Fitting an antibody to an ArsR/SmtB regulator

Picture a glutamine at the end of a helix, with greasy side chains just behind it and acidic ones just ahead. It sits in the middle of our site on an ArsR/SmtB family metalloregulator transcription factor from Methanolobus.

Here is the target: MCQIFNALQCTTRLKILFLLLQGEMCVKEIEDALGMTQSSISHSLKHLRQLDIVRMKKEGRFAVYYLADGHVELFMSMCREHVEETK

Here is the starting antibody Fv: VH: QVQLVQSGAEVKKPGSSVKVSCKASGGSFLYHTIGWVRQAPGQGLEWVGSVFPLLDYKNYARKFQGRVTITADKSSNIAYMELTSLRFEDTAVYYCARGGVDRDRDGNYYGYRYIDVWGQGTTVTVSS VL: QSALTQPPSASGSPGQSVTISCTGTYNDDDYYTYISWYQQHAGKVPKLMIFETNKRASGVPDRFSGSKSGNTASLTVSGLQAEDEADYYCSSYVLHRSYLVFGGGTKLTVL

Computed backbone of the complex, before any changes:
């Protein structure tokens, strides 16, 4: 449990997760959205994959990243809803 | 239940600019991409572009690159689409749109790459 | 320019089935995924019918179904009813560009 929360404390990893909450993305799309280098994003994606928060599949020639399961999706959605309720 | 409410109809001259607003209420604004789709009279749907407000991440269809600017005001939950150098063929209804985060009937998660919430549309007429 | 081709019209009698095709052109720069279908009655805003190629949106009757074979997606409307008369648009997400593209639309007439 602590490893998952530690992973979520990083702004870059949180931004990736909120992007992926909208649907799967390839690395180029994540790069463009964050304005960051591929090497920096690959590091964050590797960390999220090691914890099974994010998974990867191939779509044609593209490596495509997505949230690992419905539990991850639900957790991120609940966090989003809670933050929006306090506005 | 999210609602998208757009600004009123506009009549513009060729060469001018128009800025259409889209206010989101009753749901998430910051964490959802807001898209823009237009429909000329008697014609089909045409995607214009989008913004993801959290990151100010913008995408424009090639046809509109250089003429369109899409922005989001996070404090007011209002997205804007501005189209410059207006032509007669830009006469259309302009819709703002938002994809939902949803599950299929079996509970499987599928991300948003479709539109499930539409604004009421804003008619922009370009005439002399 | 639309990279998704639909027939401009389709028709059927009440109780029959009709299928509307949506054919994509692929190239090295664009990869079309996530087929969706929208219904638009005259003077109304579009309504999502099918997402992810074959999933029905909430409240959509079972007589609407979607499928895909190769480059061609299909919307099938079975048991045609008068209220099914509308324009139907397919749409696809363009992977790596983060935007949607629409087909030209099909006017469905119920005879």
């Amino acid at each position: 449990m602590c490893q998952i929360f530690n992973a979520l404390q990083c702004t870059t990893r949180l931004k990736i997760l909120f992007l992926l909450l909208q649907g799967e993305m390839c690395v180029k799309e994540i790069e463009d959205a964050l304005g960051m280098t591929q090497s920096s994003i690959s590091h964050s994606l590797k960390h999220l994959r090691q914890l099974d928060i994010v998974r990867m599949k191939k779509e044609g020639r593209f490596a495509v990243y997505y949230l690992a399961d419905g539990h991850v999706e639900l957790f991120m959605s609940m966090c989003r809803e809670h933050v929006e309720e306090t506005k | 239940q999210v609602q998208l409410v757009q600004s009123g109809a506009e009549v513009k001259k060729p060469g001018s600019s128009v800025k259409v607003s889209c206010k989101a209420s009753g749901g998430s604004f910051l964490y959802h991409t807001i898209g823009w789709v237009r429909q000329a009279p008697g014609q089909g749907l045409e995607w214009v572009g989008s913004v993801f407000p959290l990151l100010d991440y913008k995408n424009y269809a090639r046809k509109f690159q250089g003429r369109v600017t899409i922005t989001a005001d996070k404090s007011s939950n209002i997205a804007y689409m501005e189209l410059t150098s207006l032509r007669f063929e830009d006469t259309a209804v302009y819709y703002c749109a938002r994809g939902g985060v949803d599950r299929d009937r079996d509970g499987n998660y599928y991300g948003y790459r479709y539109i499930d919430v539409w604004g009421q549309g804003t008619t922009v007429t370009v005439s002399s | 320019q639309s990279a998704l081709t639909q027939p401009p019209s389709a028709s059927g009698s009440p109780g029959q089935s009709v299928t509307i095709s949506c054919t994509g052109t692929y190239n090295d720069d664009d990869y079309y995924t996530y087929i969706s279908w929208y219904q638009q009655h005259a003077g109304k805003v579009p309504k999502l019918m099918i997402f992810e190629t074959n999933k029905r949106a909430s409240g959509v009757p079972d007589r609407f179904s979607g499928s895909k074979s190769g480059n061609t997606a299909s919307l099938t409307v079975s048991g045609l009813q008068a209220e099914d008369e509308a324009d139907y648009y397919c749409s696809s997400y363009v992977l790596h560009r983060s935007y949607l593209v629409f087909g030209g639309g099909t006017k469905l007439t119920v005879l």

Every structure and every change in binding comes from computation, not experiment. Antibody residues are marked heavy or light and numbered sequentially along each chain. Unmarked residues, like our glutamine, Gln22, are the target's. Each trial is compared with the working design, the best so far.

Trial one swaps heavy Ser28 to Tyr and heavy Leu55 to Asp, and we expect a much weaker binder. The serine in CDR-H1 hydrogen-bonds to Glu84, while the leucine in CDR-H2 rests against Lys15, Leu19, Ala33 and Leu34. The variant has no reliable pose, but a charge in that largely greasy patch is plausibly costly.

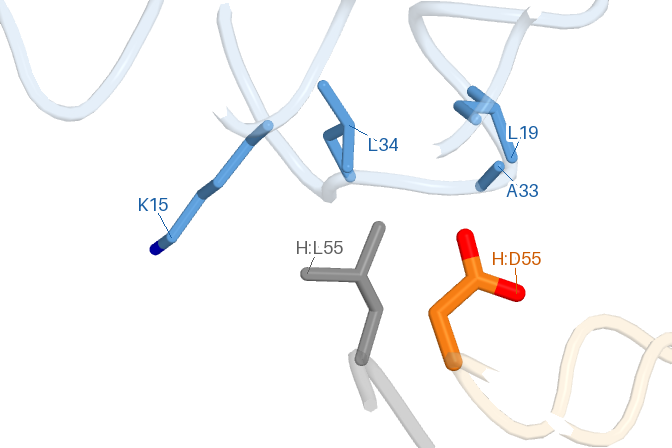
Heavy Leu55 to Asp near Lys15, Leu19, Ala33 and Leu34, with the old side chain gray, the new orange and target residues blue. The close-ups each come from a single predicted structure, whose polar contacts are dashed; the text counts only contacts that most of the models share.

Trial two takes heavy His32 to Ser, heavy Phe52 to Thr and heavy Tyr57 to Trp. This is expected to be a far weaker binder. The original rings meet Arg80, Leu19 and Gln22, and Asp32 and Ala33, respectively. Shrinking the first two may remove packing, though the new pose is too uncertain to tell.

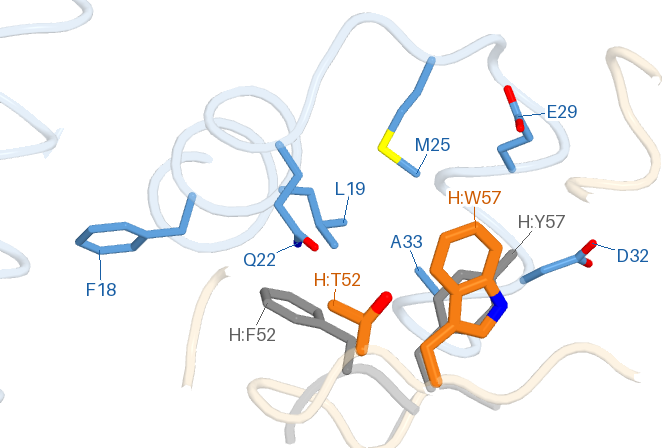
Heavy Tyr57 to Trp and heavy Phe52 to Thr, with Leu19, Gln22, Asp32 and Ala33.

Trial three, light His96 to Lys, is expected to give a weaker binder. The histidine in CDR-L3 lies against Phe62. We get no dependable pose for the lysine, but a flexible, charged chain may be a poorer partner for that ring.

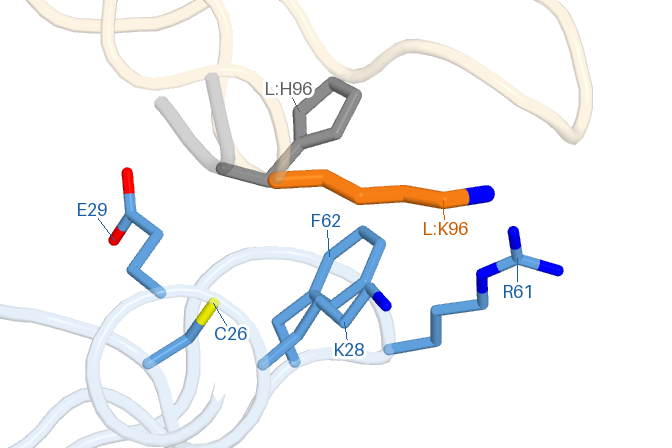
Light His96 to Lys near Phe62.

Trial four swaps light Tyr34 to Arg, and expected binding is about the same. In CDR-L1, a hydrogen bond and packing with Glu24 become a salt bridge. The arginine also approaches the positive Lys57, so attraction and repulsion may cancel. We keep the tyrosine.

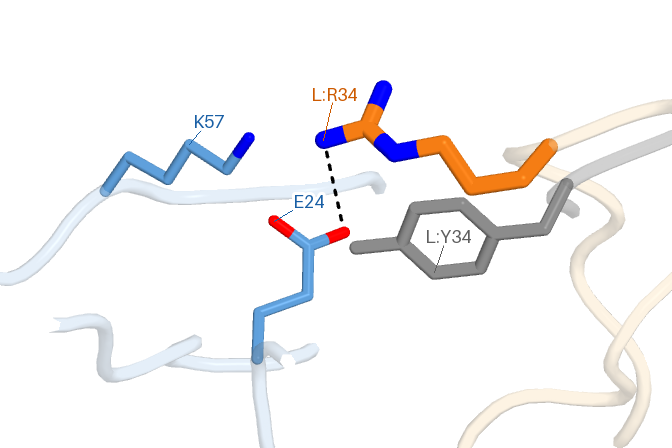
Light Tyr34 to Arg, with Glu24 and Lys57.

In trial five, heavy Gly111 to Asn and heavy Arg113 to Gly make what we expect to be a weaker binder. Both sit in CDR-H3, where the glycine skims Gln22 and Gly23 and the arginine hydrogen-bonds to the Glu24 backbone. With no trustworthy pose, crowding and a lost bond are both guesses.

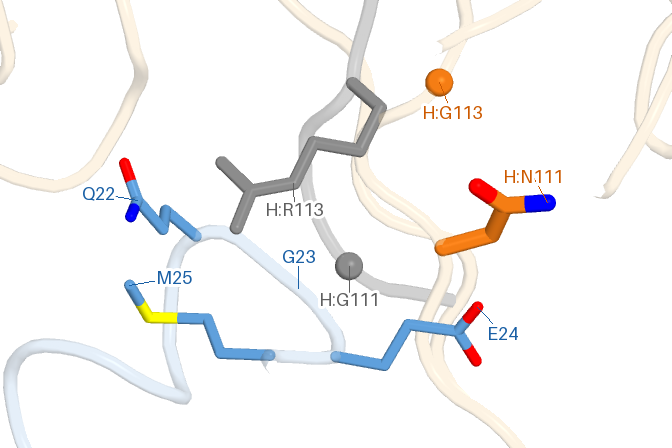
Heavy Gly111 to Asn and heavy Arg113 to Gly beside Gln22, Gly23 and Glu24.

Trial six combines heavy Ser28 to Gly, heavy Leu55 to Arg and heavy Tyr109 to His. The expectation is a weaker binder. The tyrosine bonds to the Leu21 backbone and leans on Leu21 and Glu73, which histidine may be too short to do. But position 55 of the heavy chain also gains a charge again, and the pose is unresolved.

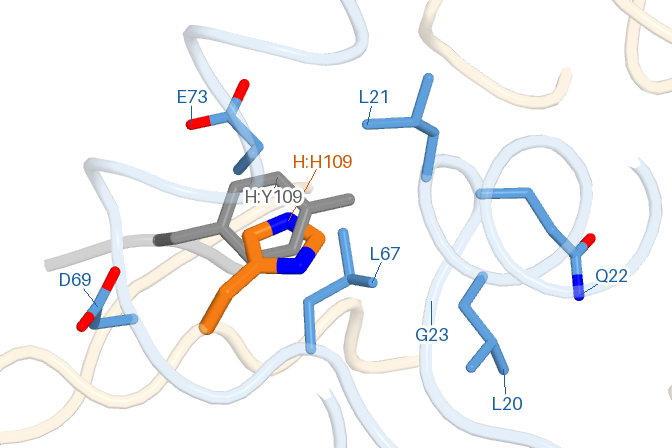
Heavy Tyr109 to His near Leu21 and Glu73.

Trial seven, heavy Tyr57 to His with heavy Tyr112 to His, should bind about as well as the working design, which stays. The first histidine keeps Ala33 but loses Asp32. The second trades a faint touch on Gln22 for one on Glu24. The pose shifts, and heavy Tyr31 slides from Phe18 toward Leu21.

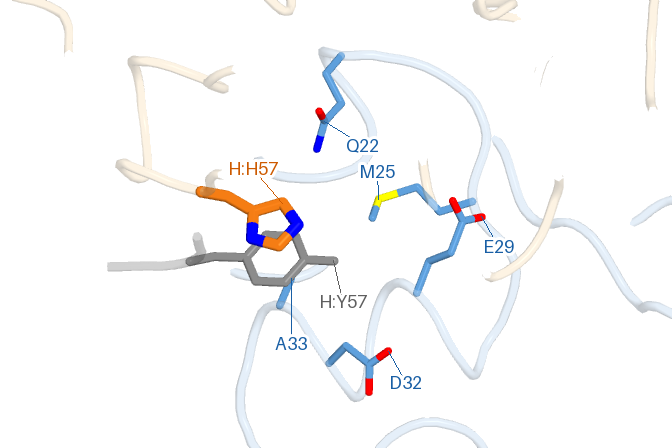
Heavy Tyr57 to His, with Asp32 and Ala33.

Trial eight swaps heavy Arg113 to Tyr, light Tyr31 to Arg and light Leu95 to Lys. We expect a much weaker binder. The arginine's bond to Glu24 is at stake, along with the tyrosine's hold on Glu59, Gly60 and Phe62 and the leucine's packing on Phe62. No clear pose emerges, but charged chains may cover that ring poorly.

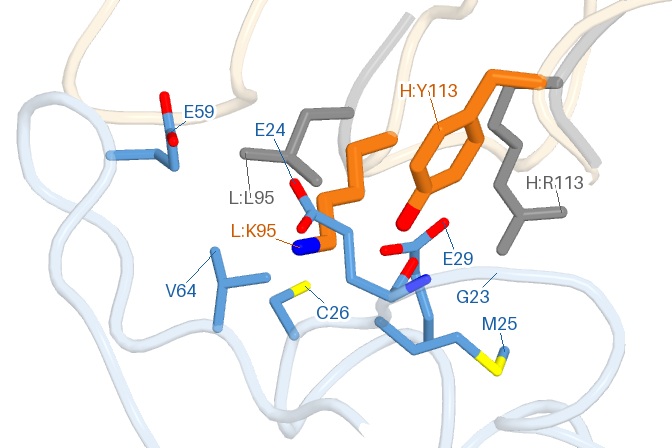
Light Leu95 to Lys and heavy Arg113 to Tyr, laid onto the earlier pose near Glu24, Glu59 and Val64.

Trial nine, heavy Tyr112 to Arg, is expected to be a stronger binder and becomes the working design. The tyrosine only brushes Gln22. The arginine hydrogen-bonds to the backbone of Leu19, Gln22, Gly23 and Glu24, and lies against Gly23 and Met25. A helix end exposes carbonyl oxygens, so a long, positive hydrogen-bond donor probably suits this spot.

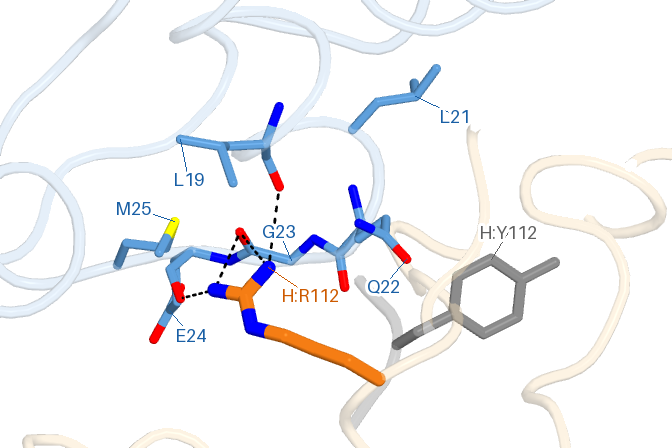
Heavy Tyr112 to Arg among Leu19, Gln22, Gly23, Glu24 and Met25.

Trial ten brings heavy Tyr31 to Leu, heavy Thr33 to Arg and heavy Tyr57 to Lys, and a far weaker binder is expected. Heavy Tyr31 spans Phe18, Arg80, Val83 and Glu84, the threonine hydrogen-bonds to Gln22, and heavy Tyr57 covers Asp32 and Ala33. Arginine may be too bulky beside Gln22, but without a credible pose we cannot assign the loss.

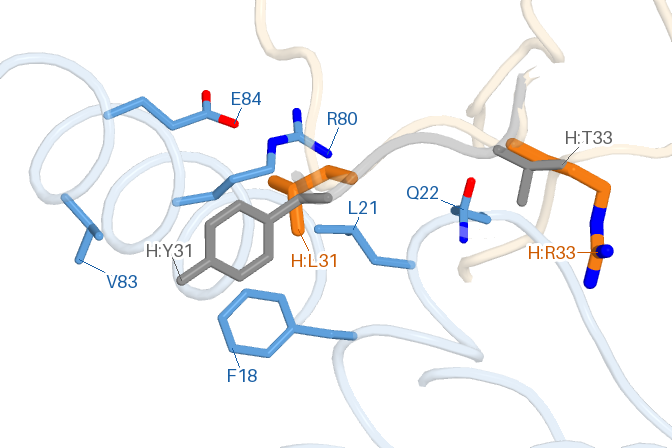
Heavy Tyr31 to Leu and heavy Thr33 to Arg, laid onto the earlier pose near Phe18, Gln22 and Arg80.

Trial eleven pairs heavy Phe52 to Tyr with heavy Gly99 to Leu. We expect a stronger binder and carry both forward. The ring still meets Leu19 and Gln22, and now adds packing on Phe18 and a hydrogen bond to its backbone. That hydroxyl is a tempting explanation. However, the pose shifts, and the leucine, though it has no steady target contact, could be shaping CDR-H3.

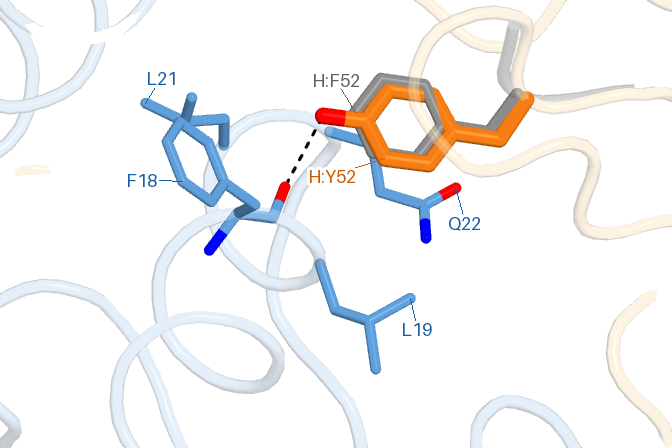
Heavy Phe52 to Tyr with Phe18, Leu19 and Gln22, the old binder laid onto the new pose.

Trial twelve swaps heavy Phe29 to Leu, heavy Leu54 to Ile and light Leu100 to Ile. Expected binding hardly moves, and the working design stands. Only heavy Leu54 has steady contacts, with Phe18 and Arg80, and isoleucine loses them. That packing may be dispensable.

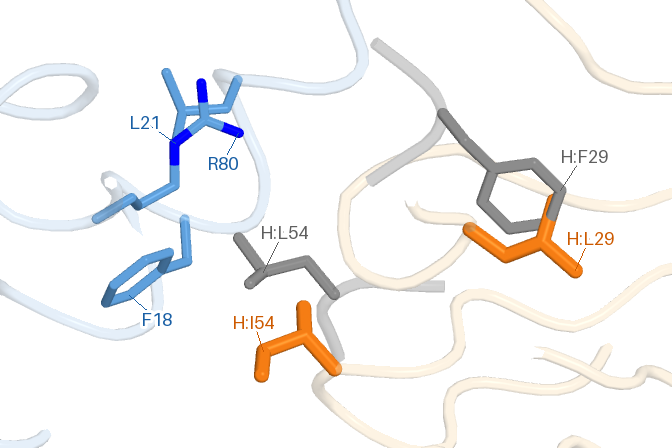
Heavy Leu54 to Ile and heavy Phe29 to Leu, shown with Phe18 and Arg80.

Trial thirteen takes light Tyr93 to Lys, light Leu95 to Val and light Ser98 to Ala. The result is expected to be a stronger binder, and all three stay. The tyrosine and serine give up hydrogen bonds to Glu29, which their replacements only graze. Valine keeps Glu59 and Phe62 but loses Val64. These losses do not explain the gain. It may come from CDR-H3, where heavy Asn108 now meets Tyr66, heavy Tyr109 pairs backbones with Leu67, and heavy Tyr110 reaches Glu24.

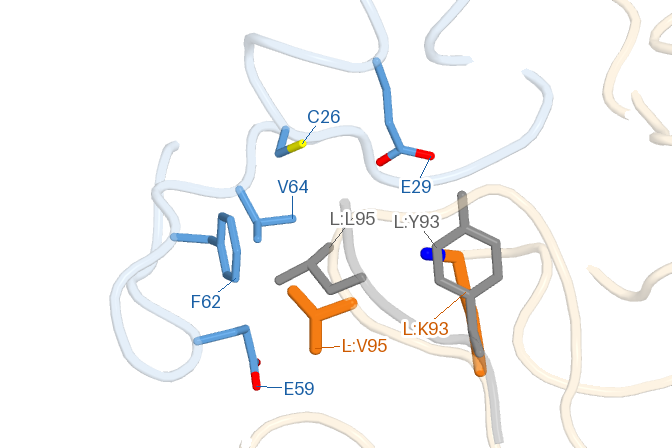
Light Leu95 to Val and light Tyr93 to Lys, with Glu29, Glu59, Phe62 and Val64.

Trial fourteen swaps heavy Asn108 to Asp, for what is expected to be a weaker binder. The asparagine hydrogen-bonds to Arg55 and rests on Tyr66. You might anticipate a salt bridge, but the aspartate loses Arg55 and scarcely reaches Tyr66 as the pose shifts. Perhaps nearby Asp69 disfavors another negative charge.

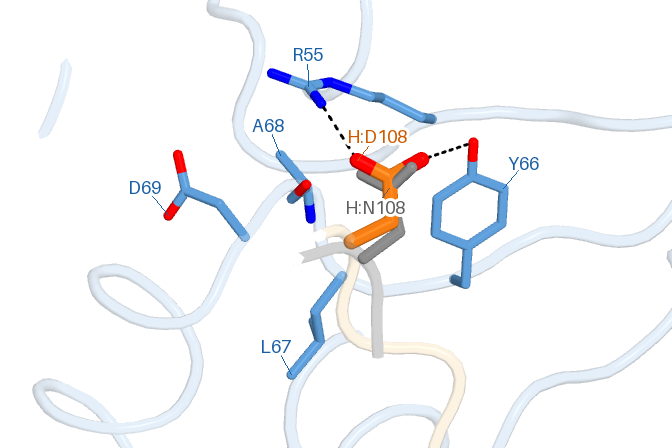
Heavy Asn108 to Asp near Arg55, Tyr66 and Asp69.

With heavy Arg112 to Glu, heavy Arg113 to Ser and light Thr33 to Pro, trial fifteen is expected to be a much weaker binder. In the working design, the arginines form salt bridges with Glu29 and Glu24, respectively. Both bridges vanish, and the glutamate is probably unwelcome on this acidic surface. Proline gains packing on Glu59 and light Lys93 bridges to Glu29, apparently without making up the difference.

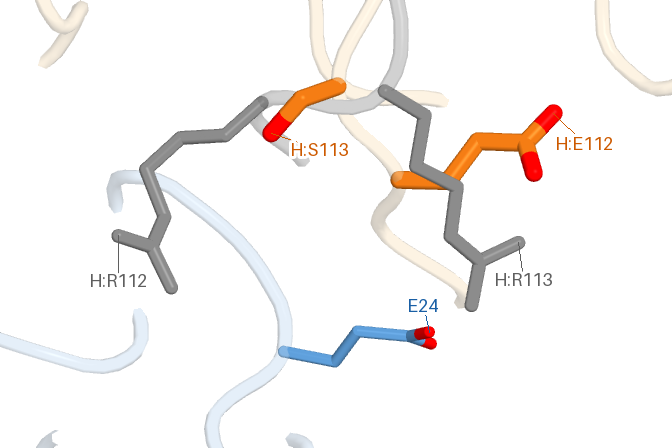
Heavy Arg112 to Glu and heavy Arg113 to Ser near Glu24, the old binder laid onto the new pose.

Trial sixteen swaps heavy Tyr52 to Leu and heavy Gly107 to Gln, and we expect a weaker binder. Leucine retains Gln22 but loses Phe18, its backbone bond included, and Leu19. Glutamine gives up the glycine's slight contact with Ala68, Asp69 and Gly70, and the pose shifts. The missing ring may matter, although neither swap is tested alone.

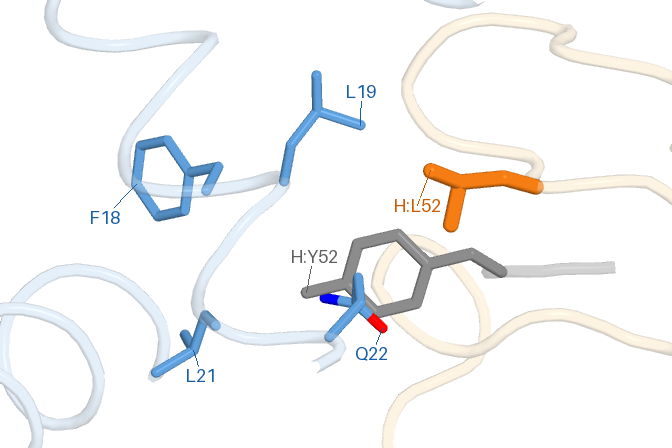
Heavy Tyr52 to Leu, with Phe18, Leu19 and Gln22.

The best design overall carries the swaps from trials nine, eleven and thirteen. It is expected to be a far stronger binder than the start, though its modelled interface is only moderately certain.

Here is its sequence: VH: QVQLVQSGAEVKKPGSSVKVSCKASGGSFLYHTIGWVRQAPGQGLEWVGSVYPLLDYKNYARKFQGRVTITADKSSNIAYMELTSLRFEDTAVYYCARLGVDRDRDGNYYGRRYIDVWGQGTTVTVSS VL: QSALTQPPSASGSPGQSVTISCTGTYNDDDYYTYISWYQQHAGKVPKLMIFETNKRASGVPDRFSGSKSGNTASLTVSGLQAEDEADYYCSSKVVHRAYLVFGGGTKLTVL

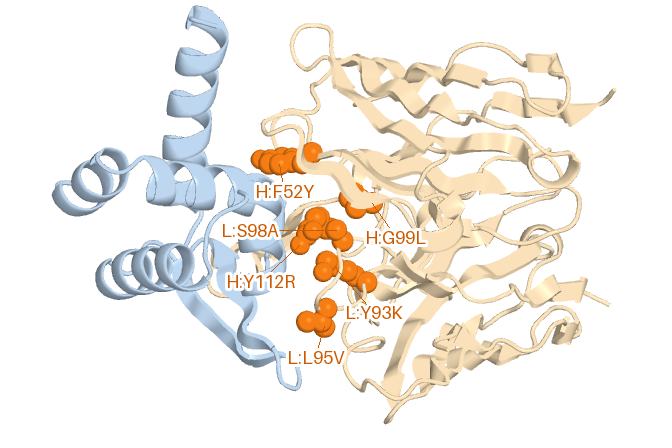
The final complex, with the target pale blue, the binder pale orange and side chains that differ from the start as orange spheres.

So what does this target want? The predictions favor positive, hydrogen-bonding side chains near Gln22, Glu24 and Glu29. Heavy Arg112 has the clearest support, and every variant lacking heavy Arg113 fares worse, although always alongside other swaps. They also favor neutral heavy Asn108 by Arg55 and Tyr66, and light His96 against Phe62.

More tentatively, they favor an aromatic ring, ideally tyrosine, at heavy 52 and a greasy heavy Leu55 over Phe18 and Leu19. Small, polar heavy Thr33 holds Gln22, heavy Tyr109 lies along Leu21 and Leu67, and nonpolar light Val95 meets Phe62. The predictions discourage acids at heavy 108 and 112, charges against the greasy patches, and small side chains at heavy 52. And before adding a salt bridge, check whether a like charge sits next door.